# Reading a minibinder interface on a Brevibacillus thioredoxin family protein

Target sequence: MEELSRTSIANILDPASSGKAAVFIYTPLCGTCKLAARMLEIVEQMLPGLPLYQVNINAMPELAEKWQVTSVPGLYLVERGVIAEKHFALHSVDFLYQQLKSFF

Starting binder, 65 residues: GIEEFLRLFDKADEDMKEVFMDAFEFLERRKKEKKDKGDDDDDDDEEIIRRAYYAMYKILEREAQ

Here is the predicted structure of the unmutated complex.
């Protein structure tokens, strides 16, 4: 899962972008974040070529402010710069596969 | 192979084992549903399942280091 760069953020937030993206929000030393990341790694192989990113929200406070991030982990589904869905109950590969397959 | 996978799985912590067991159950249920319906996506489902098992193996291998 690719770490979200500031260049990629600019593209994801650009309303002129025609694409969809998924952004996984985490912090270091977060056990539930680690488990969710492994679930998403499995899903990423099941759905290859997804624009799926991860970001340490401590390293990107401007995104935390813009998206009003208050908890980790979180999965944000974005289309044309707008948050379409937010998911915080990241409990299974089954659930994450269904949400990502449906959105993309 | 399977022997290496099971060895690595046995070393994983309990939360990770639960994640993998849930994933395994999901993949096996998906295999059964495909066979019952005889759908025209057979190759895609087999590849999806194969990729998921490979991902689990790579996670276990990386975590053991």
């Amino acid at each position: 899962m690719e770490e979200l760069s500031r260049t990629s953020i600019a593209n994801i937030l650009d309303p002129a972008s025609s694409g969809k993206a998924a952004v996984f929000i985490y912090t270091p030393l977060c056990g539930t974040c680690k488990l969710a990341a492994r679930m998403l790694e499995i899903v990423e192989q099941m759905l290859p070529g997804l624009p799926l990113y991860q970001v340490n929200i401590n390293a990107m406070p401007e995104l935390a402010e813009k998206w009003q991030v208050t908890s980790v982990p979180g999965l944000y589904l974005v289309e044309r710069g707008v948050i379409a869905e937010k998911h915080f109950a990241l409990h299974s590969v089954d659930f994450l596969y269904q949400q990502l397959k449906s959105f993309f | 192979g399977i022997e290496e996978f099971l060895r690595l799985f046995d070393k994983a912590d309990e939360d990770m084992k639960e994640v993998f067991m849930d994933a395994f159950e999901f993949l096996e249920r998906r295999k059964k549903e495909k066979k019952d319906k005889g759908d025209d996506d057979d190759d895609d489902d087999e590849e999806i399942i194969r990729r998921a098992y490979y991902a689990m193996y790579k996670i276990l291998e990386r975590e053991a280091q």

The site on this thioredoxin family protein is largely helical. The target's Leu35, Met39, Ile42, Met46, Val93 and Tyr97 form a hydrophobic surface, accompanied by polar Gln45 and charged Lys34, Arg38, Glu41 and Asp94. The binder meets it with helices 2 and 3.

All structures are computed, and every binding outcome is a prediction drawn from the modeled interface, not a measurement. Each design edits the reference, meaning the best binder so far, initially the starting one. Edits always refer to binder positions.

## 1. Positions 15, 29 and 51

Q: What do D15Q and R29Y in helix 2 do alongside R51I in helix 3?

A: The design ranks far worse. Gln15 and Ile51 still touch the target's Leu35 and Gln45, respectively, but neutral Tyr29 loses arginine's salt bridge to target Asp94. That may contribute, though no edit is tested alone.

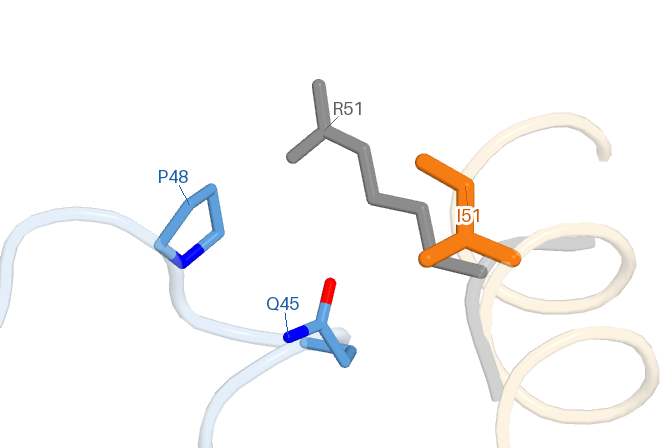
R51I beside target Gln45 and Pro48, with the old side chain gray, the new one orange and target residues blue. Each close-up shows one of several predicted models, with close polar atoms joined by dashes; the discussion ignores those that don't recur across predictions.

## 2. Positions 26, 51 and 59

Q: How does the binder fare with F26H, R51L and I59R?

A: Predicted binding weakens sharply, and the binder cannot be placed reliably. In the reference, Phe26 lies against target Met46, Val93, Asp94 and Tyr97, while Ile59 meets Arg38, Glu41 and Ile42. More polar replacements may suit these partly greasy surfaces poorly.

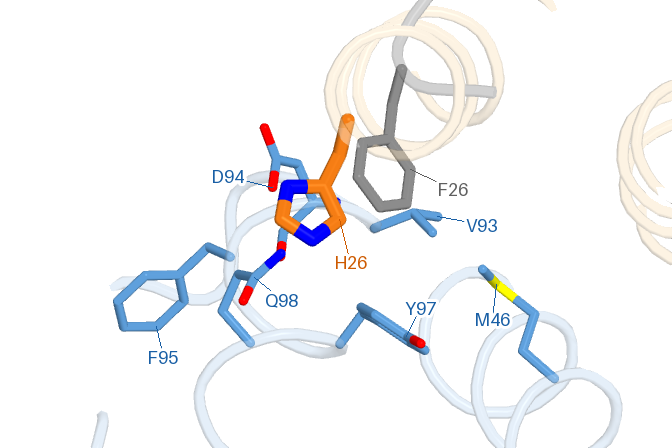
F26H, laid onto the reference pose, near target Met46, Val93 and Tyr97.

## 3. Positions 27 and 30

Q: What follows from L27I and R30Q in helix 2?

A: This pair ranks worse. Ile27 keeps leucine's contact with target Met46. The shorter Gln30, however, gives up arginine's hydrogen bond and packing with target Tyr97 and only grazes Gln98, a plausible cost.

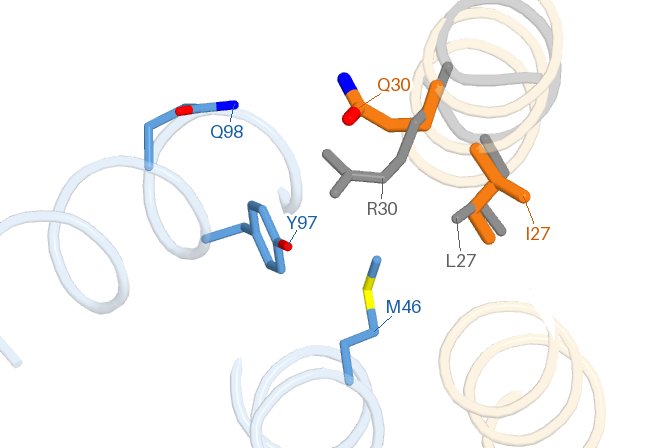
R30Q and L27I near target Met46, Tyr97 and Gln98.

## 4. Positions 16, 26 and 27

Q: Where do M16A, F26M and L27N leave the binder?

A: They are predicted to weaken binding. Met26 retains phenylalanine's partners, but small Ala16 loses target Leu35 and polar Asn27 hardly reaches Met46. A new salt bridge from binder Asp13 to target Arg38 apparently cannot offset the thinner hydrophobic cover.

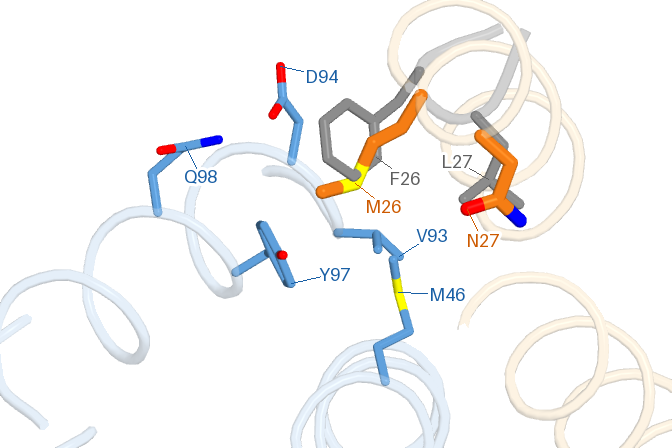
F26M and L27N near target Met46, Val93 and Tyr97.

## 5. Positions 16, 20 and 26

Q: What happens with M16F, F20W and F26Q?

A: The design ranks far worse, with no dependable binding arrangement. Larger rings might crowd target Leu35 and Ile42, which Met16 and Phe20 touch in the reference, while Gln26 removes an aromatic surface. These explanations remain guesses.

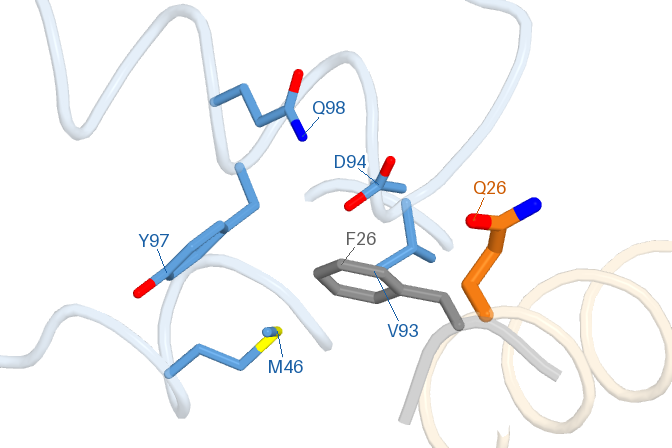
F26Q near target Met46, Val93 and Tyr97.

## 6. Positions 26, 30 and 51

Q: And if F26Q comes with R30Y and R51E?

A: A large drop in binding is predicted. Gln26 loses target Val93 and Asp94, Tyr30 lacks the hydrogen bond to Tyr97, and Glu51 only brushes Gln45. The binder's Val19, Ala52 and Ala55 also shed hydrophobic contacts, suggesting a broadly loosened fit.

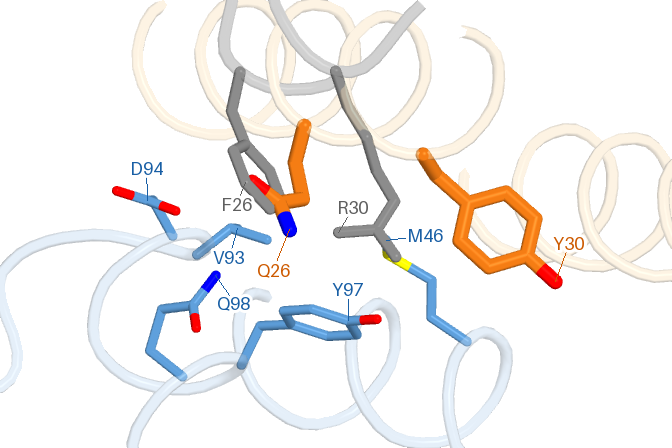
F26Q and R30Y near target Met46, Val93 and Tyr97.

## 7. Positions 15, 52 and 59

Q: What is the effect of D15E, A52L and I59F?

A: The result ranks far worse, and its placement is uncertain. In the reference, Ala52 touches target Met46 and Ile59 touches Ile42. Both replacements add bulk, which could hold helix 3 away from the target.

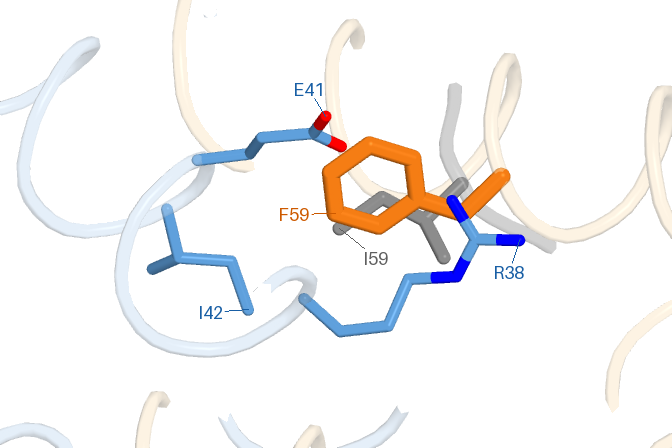
I59F near target Arg38, Glu41 and Ile42.

## 8. Positions 49 and 62

Q: How do I49S and R62E in helix 3 compare?

A: They are predicted to strengthen binding, and both carry forward into the new reference. Arg62 pairs with target Glu41 but sits near positive Arg38. Glu62 reverses this, bridging to Arg38 while lying near negative Glu41. Pairing with Arg38 may be the better trade, though Ser49 could act indirectly: neither it nor Ile49 makes steady target contact.

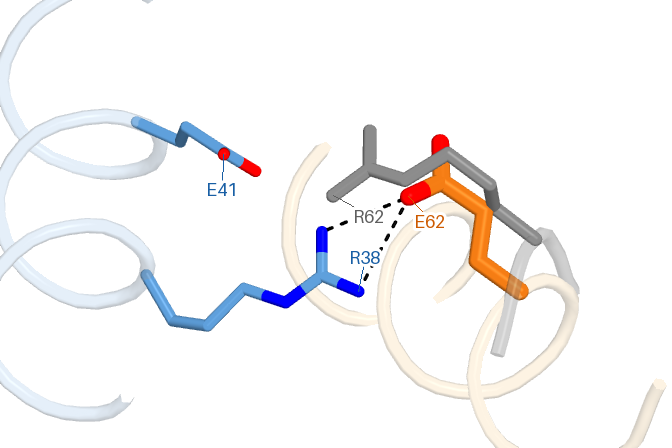
R62E beside target Arg38 and Glu41.

## 9. Positions 20 and 23

Q: What comes of F20N and A23R in helix 2?

A: Binding is predicted to weaken greatly, and no trustworthy complex emerges. The reference's Phe20 and Ala23 rest against target Ile42 and Val93. A polar amide and a long charged side chain are probably poor matches for that nonpolar surface.

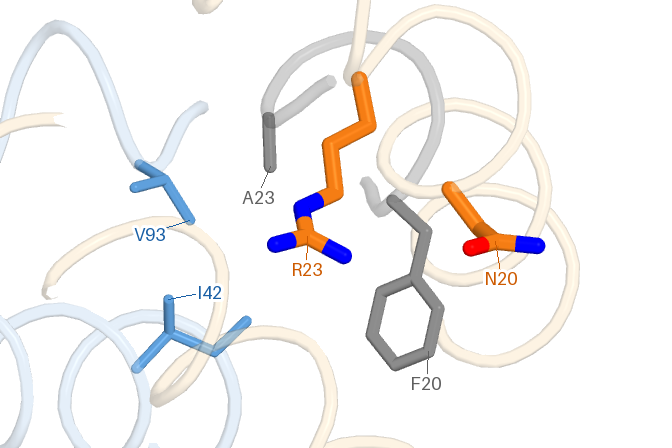
A23R and F20N, laid onto the reference pose, near target Ile42 and Val93.

## 10. Positions 52, 55 and 63

Q: How does helix 3 respond to A52G, A55L and E63A?

A: The design ranks far worse. Gly52 loses target Met46, Leu55 exchanges Gln45 for Glu41 while keeping Ile42, and Ala63 forfeits the salt bridges to Lys34 and Arg38. Both fit and charge pairing may suffer.

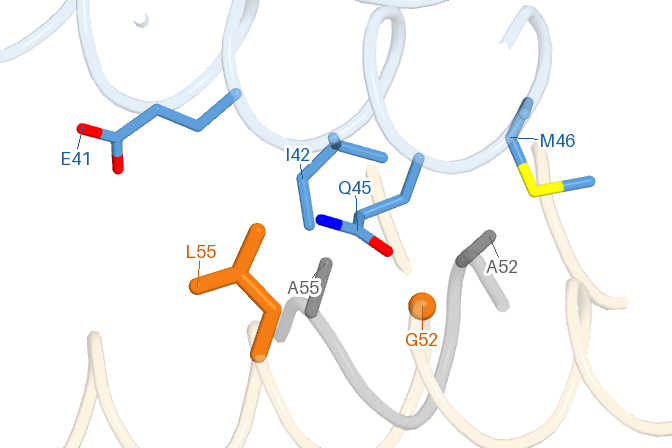
A55L and A52G near target Glu41, Ile42, Gln45 and Met46.

## 11. Positions 29, 51 and 59

Q: What about R29Y, R51L and I59W?

A: Predicted binding falls steeply, leaving the binder's position unresolved. Tyr29 cannot form a salt bridge with target Asp94, Leu51 offers Gln45 no polar group, and Trp59 may be too large beside Arg38 and Ile42.

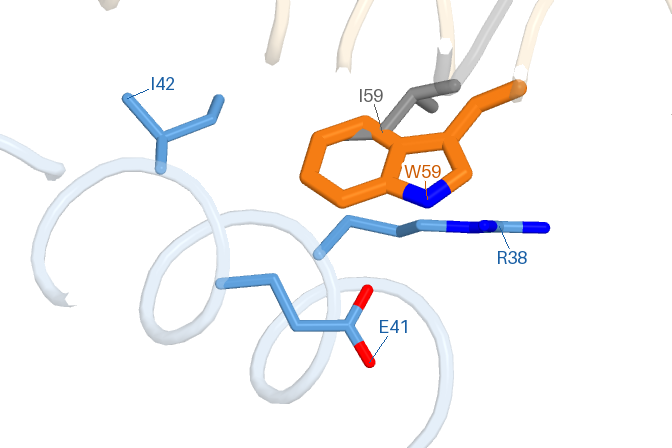
I59W near target Arg38, Glu41 and Ile42.

## 12. Positions 27 and 59

Q: What changes with L27F and I59L?

A: This design ranks far worse. Phe27 still meets target Met46, and Leu59 keeps Arg38 and Ile42 while adding Glu41. Binder Glu63 loses its bridge to Arg38, but the contacts hardly explain so large a drop. Side-chain shape may matter as much as hydrophobicity.

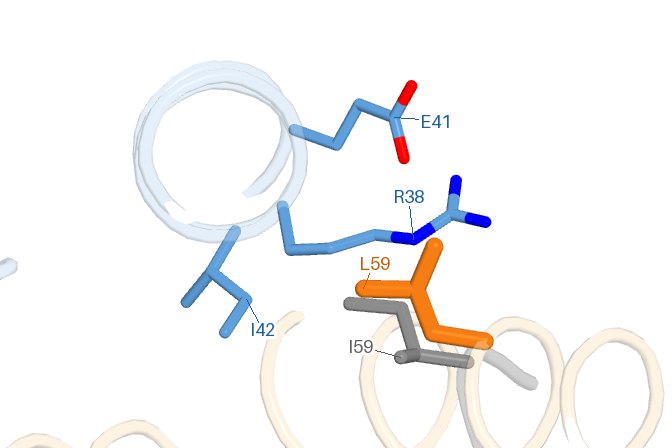
I59L near target Arg38, Glu41 and Ile42.

## 13. Positions 27 and 51

Q: Where does the pairing of L27K and R51M land?

A: It is predicted to weaken binding severely, and the modeled placement is unreliable. Lys27 puts a charge where leucine meets hydrophobic target Met46, while Met51 removes one beside polar Gln45. Either could be responsible.

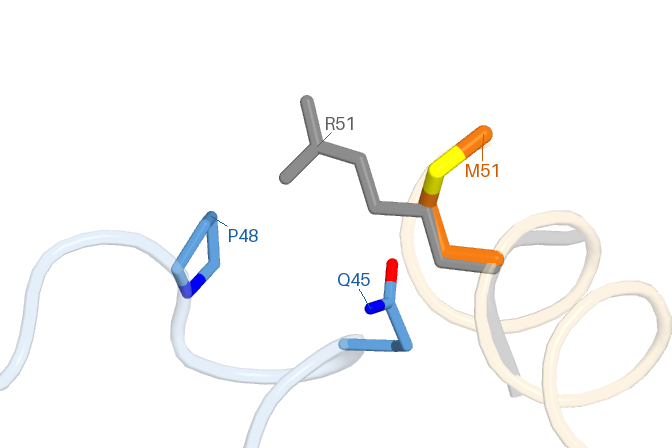
R51M beside target Gln45 and Pro48.

## 14. Positions 19, 26 and 51

Q: What do V19L, F26R and R51K produce?

A: The combination ranks worse. Leu19 adds target Val93, Lys51 keeps Gln45, and Arg26 retains phenylalanine's partners while forming a salt bridge with Asp94. Yet binder Met16, Ala52 and Ala55 lose hydrophobic contacts, which may outweigh those gains.

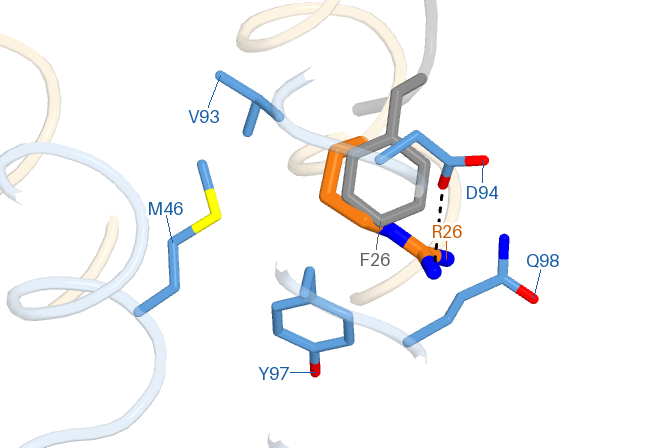
F26R near target Met46, Val93, Asp94 and Tyr97.

## 15. Positions 26, 29 and 63

Q: How do F26Y, R29H and E63F fare together?

A: Much weaker binding is predicted, without a convincing docked structure. The edits remove the charges that pair with target Asp94, Lys34 and Arg38, so the added hydroxyl of Tyr26 cannot be singled out.

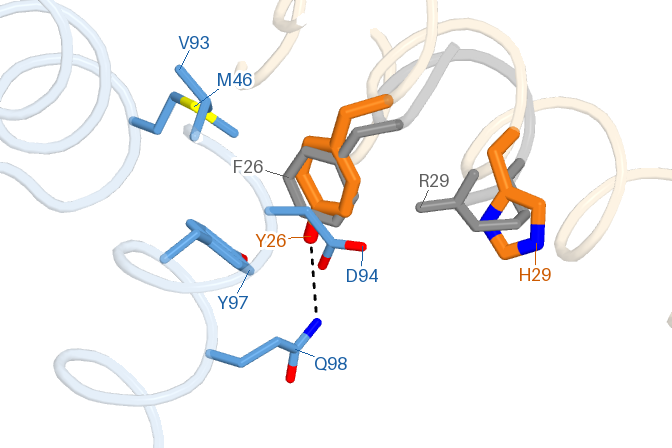
F26Y and R29H near target Val93, Asp94 and Tyr97.

## 16. Positions 20, 28 and 48

Q: What results from F20V and E28R in helix 2 with I48L in helix 3?

A: The design ranks better and becomes the reference, keeping all three edits. Leu48 holds target Met46 and also reaches Tyr97. Val20 gives up Ile42, and position 28 has no steady target contact before or after. Binder Asp22 gains contact with target Ser92 and a hydrogen bond to the Val93 backbone, but that bond also appears in poorer designs. Leucine's wider reach may help, though it is not isolated.

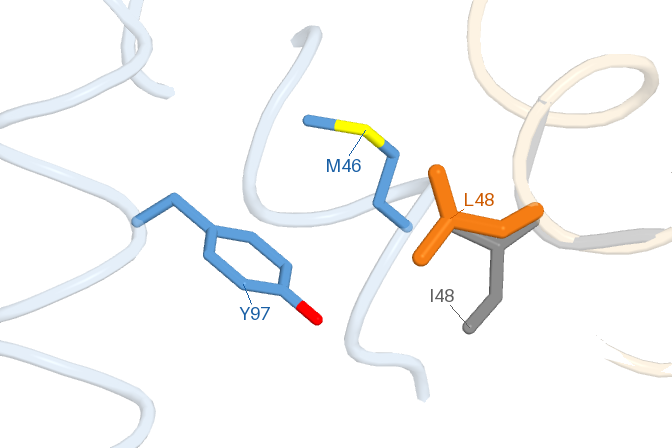
I48L beside target Met46 and Tyr97.

## 17. Positions 19, 44 and 52

Q: What happens after V19I, D44E and A52G?

A: They are predicted to weaken binding. Ile19 keeps target Leu35 and Met39 but loses Arg38, while position 44 makes no lasting contact either way. Gly52 only skims Met46 and Ile42, and binder Met56 loses Ile42. Removing alanine's methyl group may loosen the fit and destabilize the helix.

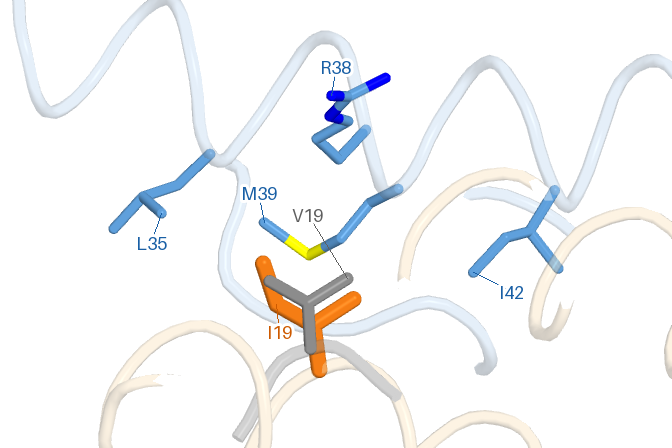
V19I near target Leu35, Arg38, Met39 and Ile42.

## 18. Positions 16, 22 and 51

Q: How does a design with M16L, D22Q and R51H compare?

A: It ranks worse. Gln22 adds a hydrogen bond to the backbone of target His91, and His51 adds one to that of Gln45. However, Leu16 loses Arg38, Gln22 loses packing against Val93, and His51 loses Pro48. The extra hydrogen bonds seem not to repay the lost packing.

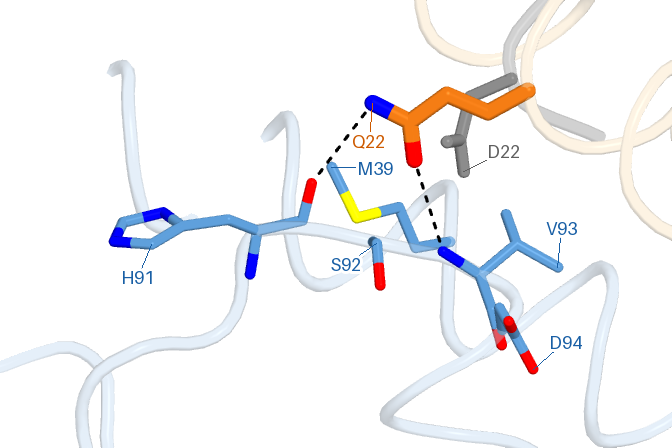
D22Q near target His91, Ser92 and Val93.

## 19. Positions 2 and 58

Q: What do I2R in helix 1 and K58R in helix 3 do?

A: Predicted binding is essentially unchanged, so the reference stays. Neither position touches the target steadily before or after, which fits the result, although binder Glu62 gains some packing against target Arg38.

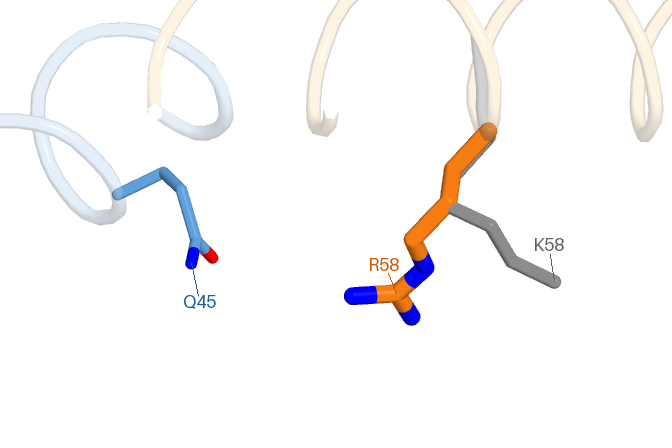
K58R near target Gln45.

## What this target wants

The best binder is design 16, which carries F20V, E28R, I48L, I49S and R62E. It ranks far better than the start, and its predicted interface is confident.

Final sequence: GIEEFLRLFDKADEDMKEVVMDAFEFLRRRKKEKKDKGDDDDDDDEELSRRAYYAMYKILEEEAQ

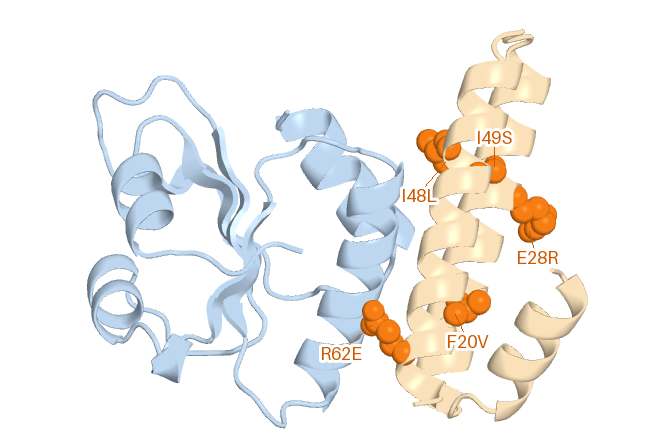
The final complex, with the target pale blue, the binder pale orange and side chains that differ from the start as orange spheres.

Since edits always come in groups, preferences at single positions are inferences. The predictions favor a closely fitted hydrophobic center. Binder Phe26 and Leu48 cover target Met46 and Tyr97, Val19 covers Leu35 and Met39, and Met56 and Ile59 meet Ile42. Small alanines at binder positions 23, 52 and 55 appear to let the helices sit close.

Around that center, the predictions favor complementary polar groups. Binder Glu62 and Glu63 pair with target Arg38, and Glu63 also with Lys34. Binder Arg29 pairs with target Asp94, Arg30 hydrogen-bonds to Tyr97, Asp22 to the Val93 backbone, and Arg51 lies along Gln45 and Pro48.

The predictions argue against replacing binder Phe26, Leu27, Arg51 or Ile59, since every design doing so ranks worse. They also disfavor added bulk at the close-fitting alanines, glycine at 52, and stripping the charges from 29 and 63.